Mutating an antibody Fv against a PqqD family protein

The target is a PqqD family protein from Priestia megaterium.

Target sequence: MNFQTSQNVVFTETDGEAVVLDIESGIYFGLDEVGVDIWKLIEQHGSSDKVKKNMLKMYDVQEEVLEVQLHTFLESLLEKGLITSV

Starting antibody Fv: VH: QVQLQQSGPGLVKPSQTLSLTCAISGDSITTFGVKWNWIRQSPSRGLEWLGRIRYSGSWKNDYALSVKSRITINPDTSKNQFSLQLNSVTPEDTAVYYCARSDAPFLNAFDIWGQGTLVTVSS VL: DIQMTQSPSSLSASVGDRVTITCRASQTIEIYLAWYQQKPGKAPKLLIYAASSLQSGVPSRFSGSGSGTDFTLTISSLQPEDFATYYCQQSYSGTTFGQGTKVEIK

Folding the sequences together gives this model.
């Protein structure tokens, strides 16, 4: 699937974590270190398959576990309107 | 459902080491990105964050500058617990000590707290 | 460290009153602000996180507002169980708490 980050979102990184804030709605999502990596890969690639491939290079994790976690993470961002499908 | 149960002695002599343990139920100490914190409260200093640990593929610690030279927080994954050791205590370390959970989705607010342990530092 | 200053340090109020407590940060903390309630002999209880998000199980009479440096906790209609001490906390850089605001019965 292909995604892009919302135009209304500000990403602010502090201490290796971040908040993503929609400046019009006030909706936010807090990101740990793994979430920061995923967000940056969405911005760079826009494809969930490419995000997964890059994450597998970065983390010692089983592909099946990552796929579930990535799917859950992306669904949360979609539900909040912080990313959109294209 | 998630509960934090503290244990450890309530009386410590000056210059000794304060040691406390926090047992976790309903969650795992190795849940990715979740932070396990120690906080203390005294009349003179109010609420004071001391430090935390977290697991994100490896163990990482963060300590408050005010205690960084004296503090150690360790996990015990087999018991699902984490500890506080504070070396070289003085009467100024007398406080109620709390363990607490935080994570990034709550922007590291403390959503679960232990019951508190009064530790008195006195001869 | 980021200093967190609450005001007032104490207040007296009656059941049904609207109560407002403020918290000021020494530098911007964006929305990294939480509010806690503490009763004597008990651990603090999270009320509000991310400046304005209501914690599960907390009554809707509690609300938080603000961003940057100035934050407000409001209790729209004070109840008998709300007499307690309230703390703000920042998590933007390290972690620091305000000194507390004691809410007493008038």
């Amino acid at each position: 699937m292909n995604f892009q980050t919302s135009q209304n979102v500000v990403f602010t990184e502090t201490d290796g974590e971040a908040v993503v804030l929609d400046i019009e709605s006030g909706i936010y999502f807090g990101l740990d270190e793994v979430g920061v990596d995923i967000w940056k890969l969405i911005e760079q690639h826009g494809s969930s398959d490419k995000v997964k491939k890059n994450m597998l290079k970065m983390y010692d994790v089983q592909e099946e576990v990552l796929e579930v976690q990535l799917h859950t993470f992306l669904e949360s961002l979609l539900e909040k309107g912080l990313i959109t499908s294209v | 459902q998630v509960q934090l149960q503290q244990s450890g002695p309530g009386l410590v002599k000056p210059s000794q080491t304060l040691s406390l343990t926090c047992a976790i139920s309903g969650d795992s100490i190795t849940t990715f990105g979740v932070k396990w914190n120690w906080i203390r409260q005294s009349p003179s200093r109010g609420l004071e964050w001391l430090g935390r640990i977290r697991y994100s593929g490896s163990w990482k610690n963060d300590y408050a500058l005010s205690v960084k030279s004296r503090i150690t927080i360790n996990p015990d994954t087999s018991k699902n617990q984490f500890s506080l050791q504070l070396n070289s205590v003085t009467p100024e370390d007398t406080a109620v000590y709390y363990c607490a959970r935080s994570d990034a989705p709550f922007l590291n607010a403390f959503d679960i707290w232990g019951q508190g342990t009064l530790v008195t530092v006195s001869s | 460290d980021i200093q967190m200053t609450q005001s007032p340090s104490s207040l007296s109020a009656s059941v049904g009153d609207r109560v407002t407590i403020t918290c000021r940060a020494s530098q911007t903390i964006e929305i990294y602000l939480a509010w806690y309630q503490q009763k004597p002999g008990k651990a603090p209880k999270l009320l509000i996180y991310a400046a304005s998000s209501l914690q599960s199980g907390v009554p809707s009479r509690f609300s938080g507002s603000g961003s940057g440096t100035d934050f407000t906790l409001t209790i729209s209609s004070l109840q008998p169980e709300d007499f307690a001490t309230y703390y703000c906390q920042q998590s933007y850089s390290g972690t620091t708490f305000g000194q507390g605001t004691k809410v007493e019965i008038k």

The site spans target strands carrying E17, V19 and I27 to L31, the adjoining D32, E33 and V34, and neighbouring helices and loops. At the start, light I31, Y49 and A50 gather around target Y28, heavy L107 lies against target V19 and Y28, and heavy F32 meets target V34. Basic heavy residues pair with target E17 and E33.

Antibody residues are labelled heavy or light and numbered sequentially along each chain. All structures and outcomes here come from computation, and none reflects a measured affinity. Each step is compared with the working design, the best one so far.

Step 1. Light S53N, in CDR-L2, ranks far better and is kept. Serine only grazes target Y28, whereas asparagine rests against I27 and Y28 and hydrogen-bonds to the Y28 backbone. Its longer amide side chain probably suits the exposed backbone of this strand. The pose also shifts: heavy F32 reaches target Q69, and heavy K35 trades target E17 for D32.

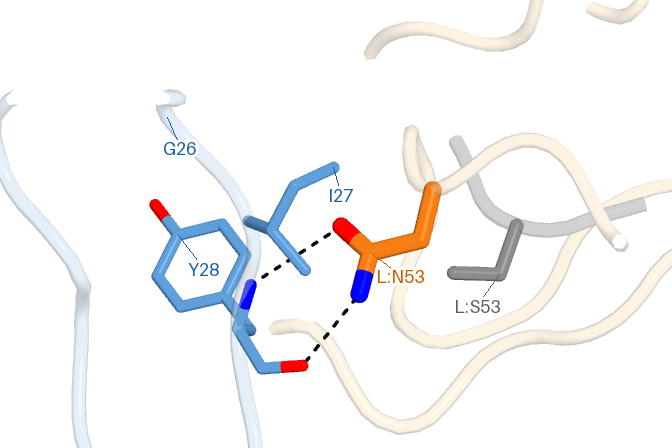
Light S53N beside target G26, I27 and Y28, with the old side chain gray, the new one orange and target residues blue. In every panel, a dashed line is a polar contact in that particular model; the description keeps to bonds found in a majority of the models.

Step 2. Heavy A104D + heavy P105Q + light Y32K + light N53Y ranks far worse and is dropped. The variant cannot be placed reliably, so its contacts are unknown. Plausible causes include removing the light N53 amide and putting an acid at heavy 104, in CDR-H3, next to target D32.

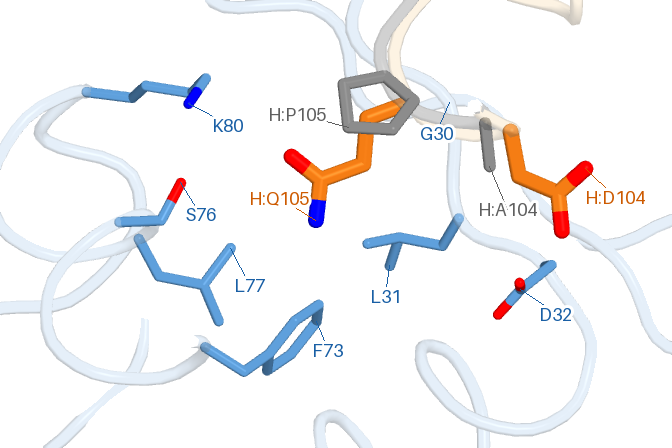
Heavy A104D + P105Q, overlaid on the earlier pose, near target G30, L31, D32 and K80.

Step 3. Heavy Y55H + heavy G57A + light A50E + light S52G is predicted to be very harmful, again with no dependable pose. Of these CDR-H2 and CDR-L2 residues, only light A50 sits firmly against the target, at Y28. Glutamate may fit poorly there, but its effect is not isolated.

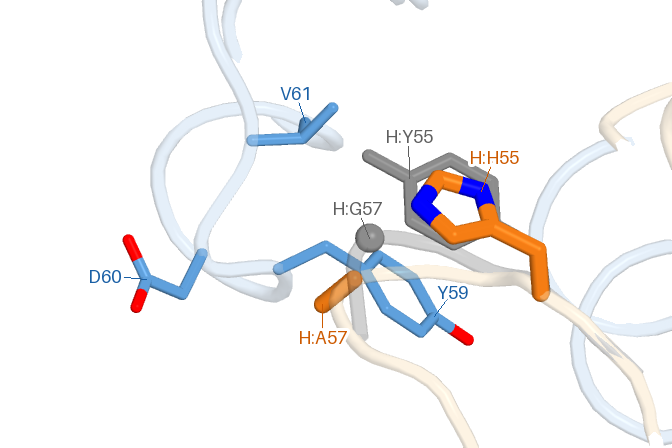
Heavy Y55H + G57A, overlaid on the earlier pose, near target Y59, D60 and V61.

Step 4. With heavy P105R + light Y32S, the design ranks far worse. In the working design, heavy P105 shares a backbone hydrogen bond with target G30, and light Y32, in CDR-L1, covers target V19. The variant's placement is uncertain, though serine would presumably leave that valine more exposed.

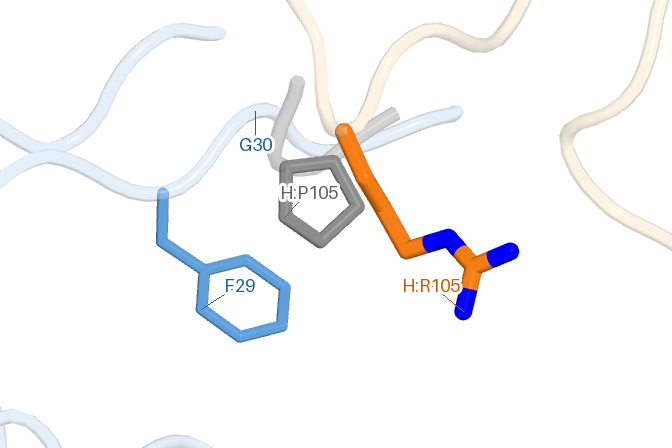
Heavy P105R near target F29 and G30.

Step 5. Heavy P105E + light I31R ranks better, and both mutations carry forward. The glutamate keeps the backbone bond to target G30 and adds a salt bridge to K80 on a helix. Light R31 leans on target Y28, as the isoleucine does. The new charge pair is the likeliest benefit, and could also explain the trouble with heavy R105, although neither mutation is tested alone.

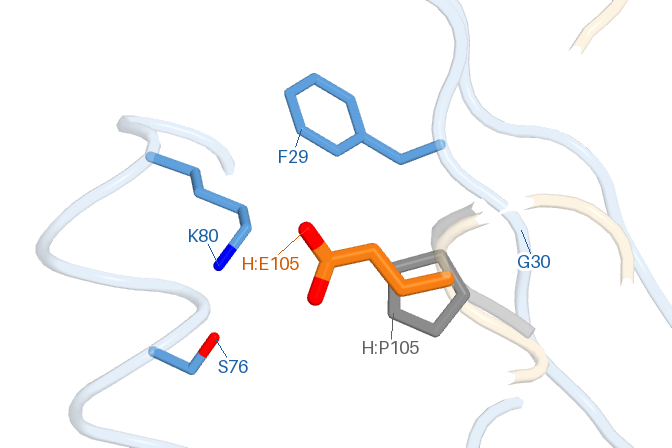
Heavy P105E with target F29, G30, S76 and K80.

Step 6. Heavy E105D + heavy L107V + light R31P + light Y92R ranks far worse. Aspartate still pairs with target K80 but no longer lies along it, and valine only skims the V19, F29 and G30 surface that leucine covers. Light P31 gains target V19 and light R92 gains T14, which apparently cannot offset the shorter CDR-H3 side chains.

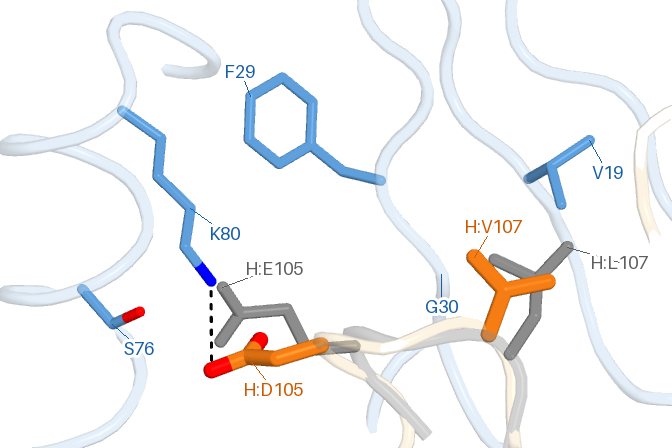
Heavy E105D + L107V with target V19, F29, G30 and K80.

Step 7. Light R31G + light S52M is predicted to be harmful. Glycine gives up most of the contact with target Y28, while methionine merely brushes S25 to I27. The pose moves, and CDR-H1 loses its bonds to target Q69. A side chain at light 31 may help hold the Fv's orientation.

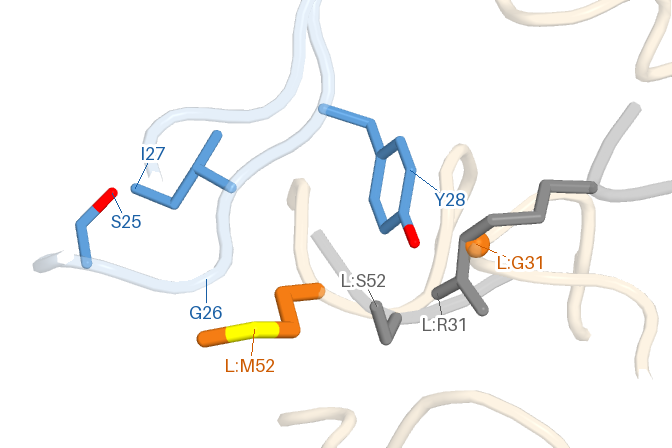
Light R31G + S52M beside target S25 to Y28.

Step 8. Heavy G57Y, in CDR-H2, ranks worse. Where glycine hardly reaches the target, tyrosine contacts V34, Y59 and V61 and hydrogen-bonds to Q69. However, heavy T30 and F32 lose their backbone bonds to that same glutamine, and salt bridges rearrange. The hydroxyl may compete for Q69, so an added contact can come at a cost.

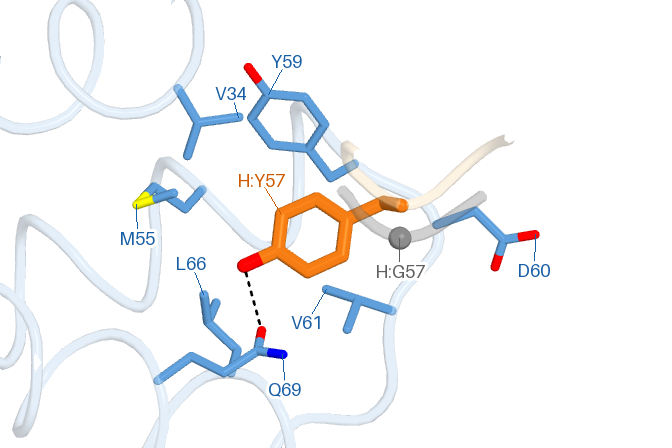
Heavy G57Y among target V34, Y59, V61 and Q69.

Step 9. Heavy T30I + heavy G57I also ranks worse. Heavy 30 keeps its backbone bond to target Q69, and heavy I57 meets V34, Y59 and V61. Elsewhere, the heavy F32 bond to Q69 and the heavy K35 bridge to target D32 disappear, perhaps outweighing the added nonpolar contact.

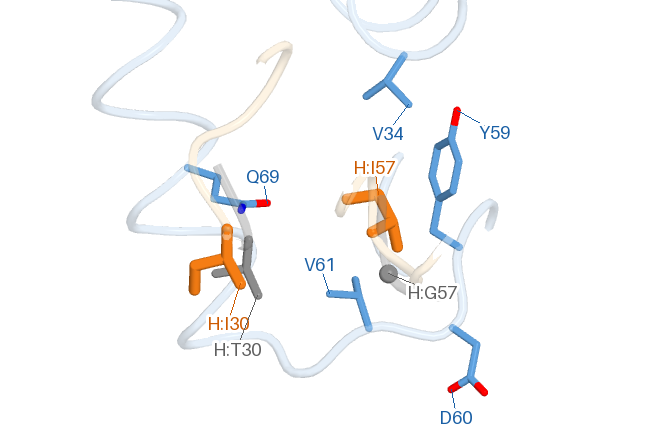
Heavy T30I + G57I with target V34, Y59, V61 and Q69.

Step 10. Heavy T31K + heavy F32I, in CDR-H1, is predicted to be helpful and joins the working design. Lysine, like threonine, stays peripheral. Isoleucine lacks phenylalanine's backbone bond to target Q69 but extends the contact from V34 and Q69 to I38 and F73. Its compact, branched shape may fit these helices better, though the credit belongs to the pair.

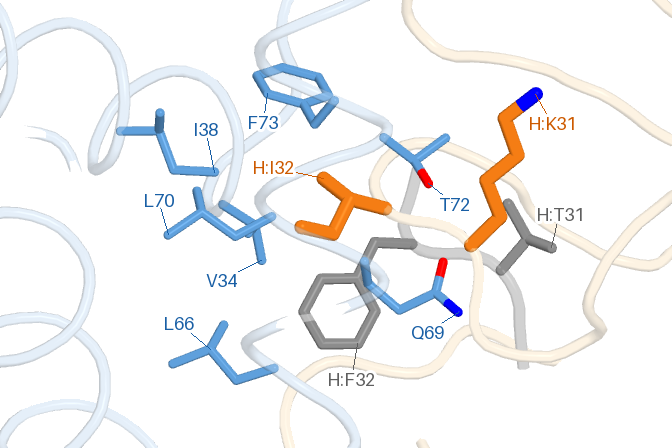
Heavy T31K + F32I with target V34, I38, Q69, T72 and F73.

Step 11. Heavy L107Q ranks far worse. Leucine presses against target F29, whereas glutamine makes only glancing contact with V19, Y28 and F29. This single mutation shows that the position matters, probably because a polar amide is a poor cover for a hydrophobic strand surface.

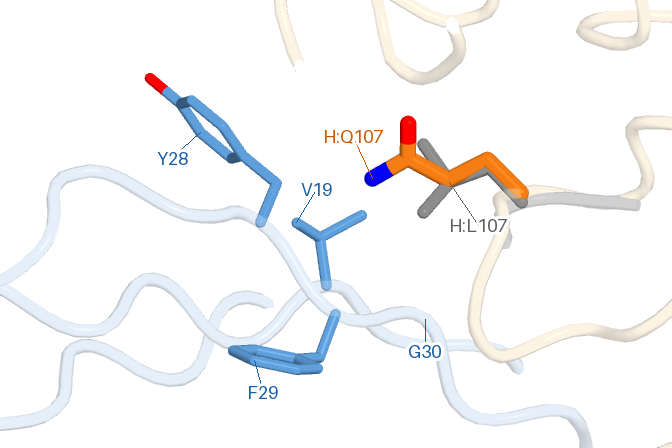
Heavy L107Q facing target V19, Y28, F29 and G30.

Step 12. Heavy I32L + heavy L107F is predicted to be very harmful. Leucine loses target I38 and F73. Phenylalanine spreads across V19 and Y28 to G30, but heavy A104 loses its backbone bond to G30 and heavy E105 leaves F29. The ring may crowd its own loop, although either mutation could be responsible.

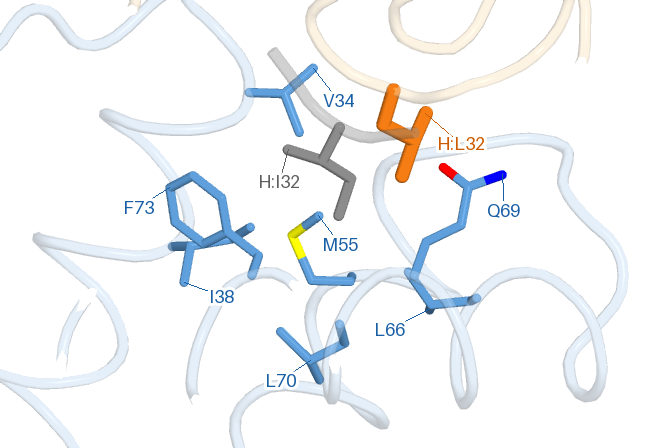
Heavy I32L with target V34, I38, Q69 and F73.

Step 13. Heavy E105D, on its own, ranks far worse. The salt bridge to target K80 and the backbone bond to G30 both survive, but contact with F29 goes, as does the bond from heavy A104 to G30. Charge alone seems insufficient: glutamate's extra methylene probably lets it reach the lysine while the loop stays seated.

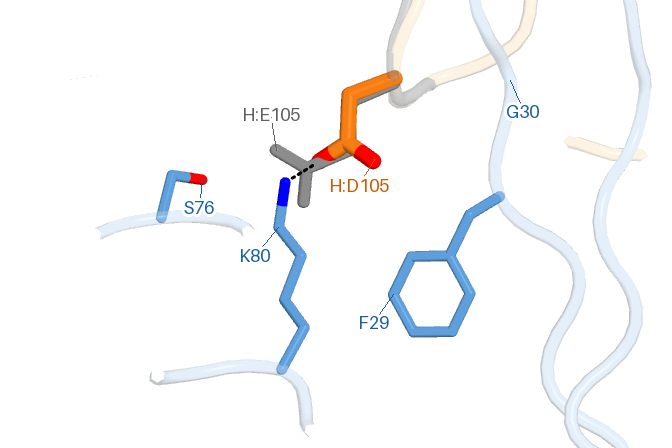
Heavy E105D with target F29, G30, S76 and K80.

Step 14. Heavy K35R + heavy G57F + heavy D103T + light Y92N ranks better, and the whole set is kept. Arginine bridges to target E17 as well as D32. Phenylalanine fills space that glycine leaves open, against target V34, M55, Y59, V61, L66 and Q69. Heavy T30 and I32 gain backbone bonds to Q69, perhaps possible because this ring has no competing hydroxyl, though heavy I32 leaves I38 and F73. Heavy 103 and light 92 make no lasting target contact before or after.

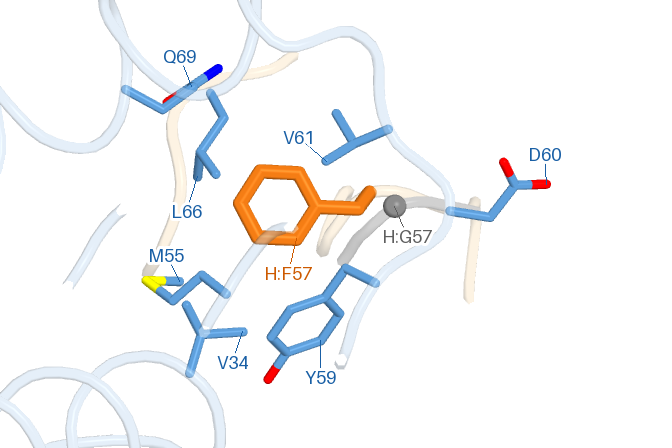
Heavy G57F among target V34, M55, Y59, V61, L66 and Q69.

Step 15. With heavy K31R + light R31P, the design ranks worse. Heavy 31 remains at the fringe, and proline still meets target Y28. Heavy L107 shifts from target G30 toward Y28, but the contacts offer no clear explanation for the decline.

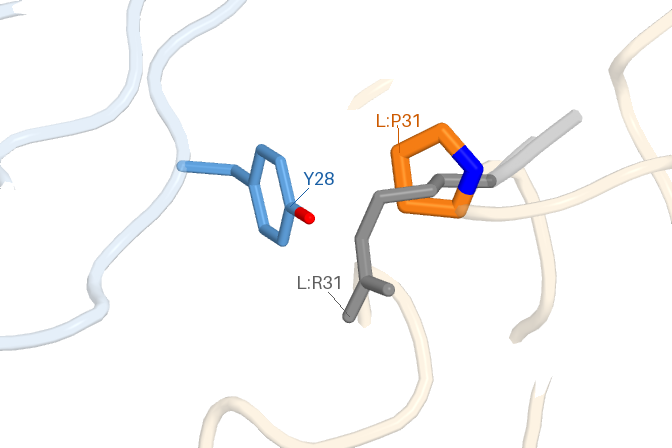
Light R31P beside target Y28.

Step 16. Heavy F57N is predicted to be very harmful. Asparagine retains target Y59 and hydrogen-bonds to the D60 backbone, but abandons the rest of the ring's contacts. Burying this largely hydrophobic patch appears to be worth much more than the new polar bond, which supports a role for the phenylalanine in step 14.

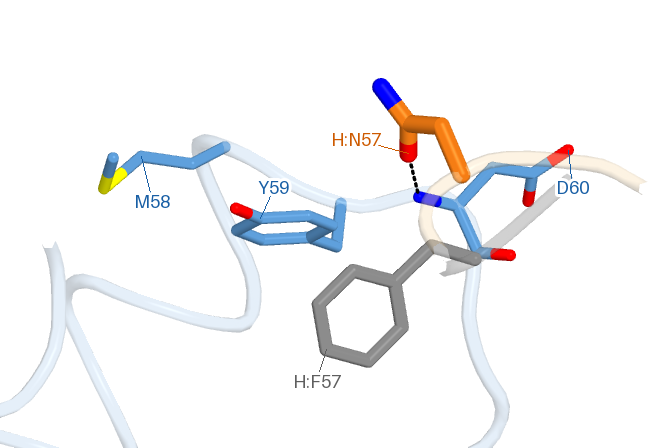
Heavy F57N, with the old binder overlaid on the new pose, near target M58, Y59 and D60.

Step 17. Heavy A104K + heavy L107V ranks far worse. Lysine keeps alanine's contacts with target L31 and D32 and adds a salt bridge to E17. Valine, however, withdraws from V19 and F29 and scarcely reaches G30. As in step 6, shortening heavy 107 is a likely cost, although the bulkier lysine may contribute.

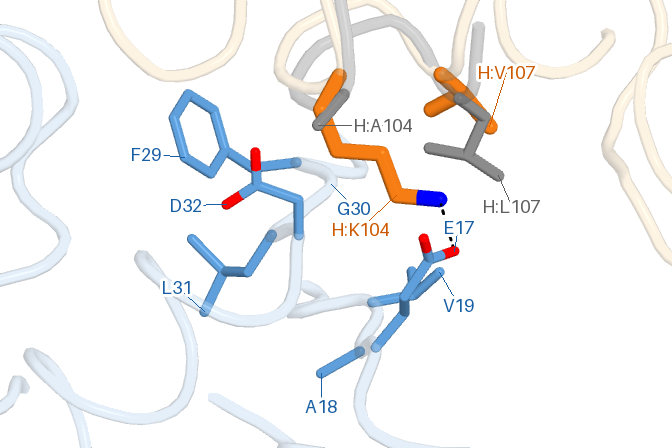
Heavy A104K + L107V with target E17, V19 and F29 to D32.

Step 18. Light S52R + light N53G is predicted to be very harmful. Arginine finds no stable partner, and glycine loses both the close fit against target I27 and Y28 and the bond to the Y28 backbone. Heavy L107 also lifts off F29 and G30. Together with step 1, this suggests that light N53 steadies the wider interface.

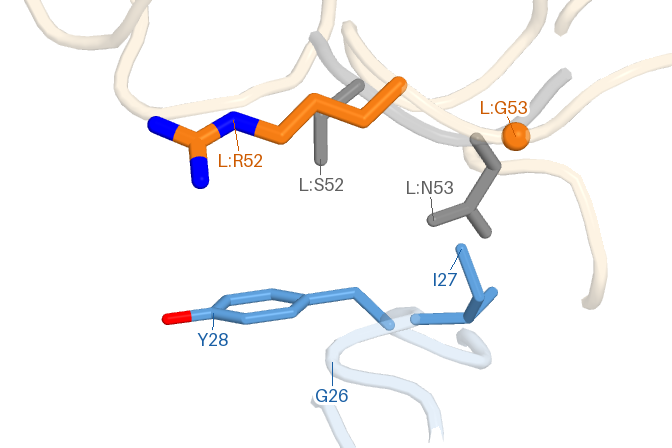
Light S52R + N53G beside target G26, I27 and Y28.

The best design is the one from step 14, which ranks far better than the start and has a confidently predicted interface. It carries heavy T31K + F32I + K35R + G57F + D103T + P105E and light I31R + S53N + Y92N.

Final sequence: VH: QVQLQQSGPGLVKPSQTLSLTCAISGDSITKIGVRWNWIRQSPSRGLEWLGRIRYSFSWKNDYALSVKSRITINPDTSKNQFSLQLNSVTPEDTAVYYCARSTAEFLNAFDIWGQGTLVTVSS VL: DIQMTQSPSSLSASVGDRVTITCRASQTIERYLAWYQQKPGKAPKLLIYAASNLQSGVPSRFSGSGSGTDFTLTISSLQPEDFATYYCQQSNSGTTFGQGTKVEIK

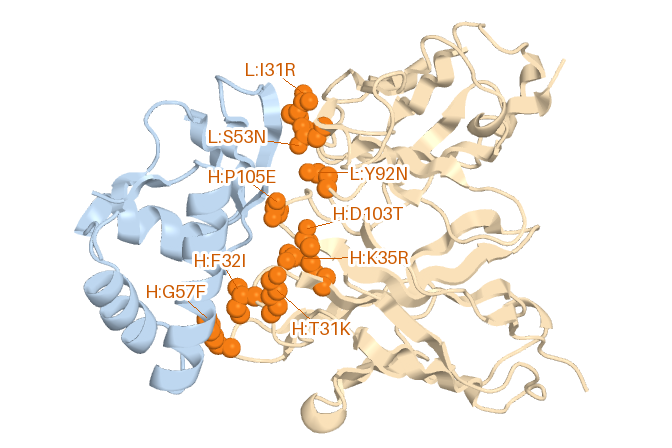
The final complex, with the target pale blue, the binder pale orange and side chains that differ from the start as orange spheres.

Along the target's strands, the predictions favor backbone hydrogen bonds combined with closely fitted side chains. Asparagine at light 53 bonds to target Y28, leucine at heavy 107 covers V19 and F29, and glutamate at heavy 105 holds G30 through its backbone while reaching K80. On the patch around target V34, M55 and V61, they favor phenylalanine at heavy 57. Single mutations support each of these choices.

The evidence is less direct for isoleucine at heavy 32, alanine at heavy 104, arginine at light 31 beside target Y28, and tyrosine at light 32 over V19. Arginines at heavy 35 and 54 complement the acidic target residues E17, D32 and E33 in the model.

The predictions disfavor shortening heavy 105, putting polar groups at heavy 57 or 107, and, in combined mutations, resizing heavy 107 or removing the light 53 amide. New contacts are best judged together with the ones they displace, particularly the backbone bonds around target G30 and Q69.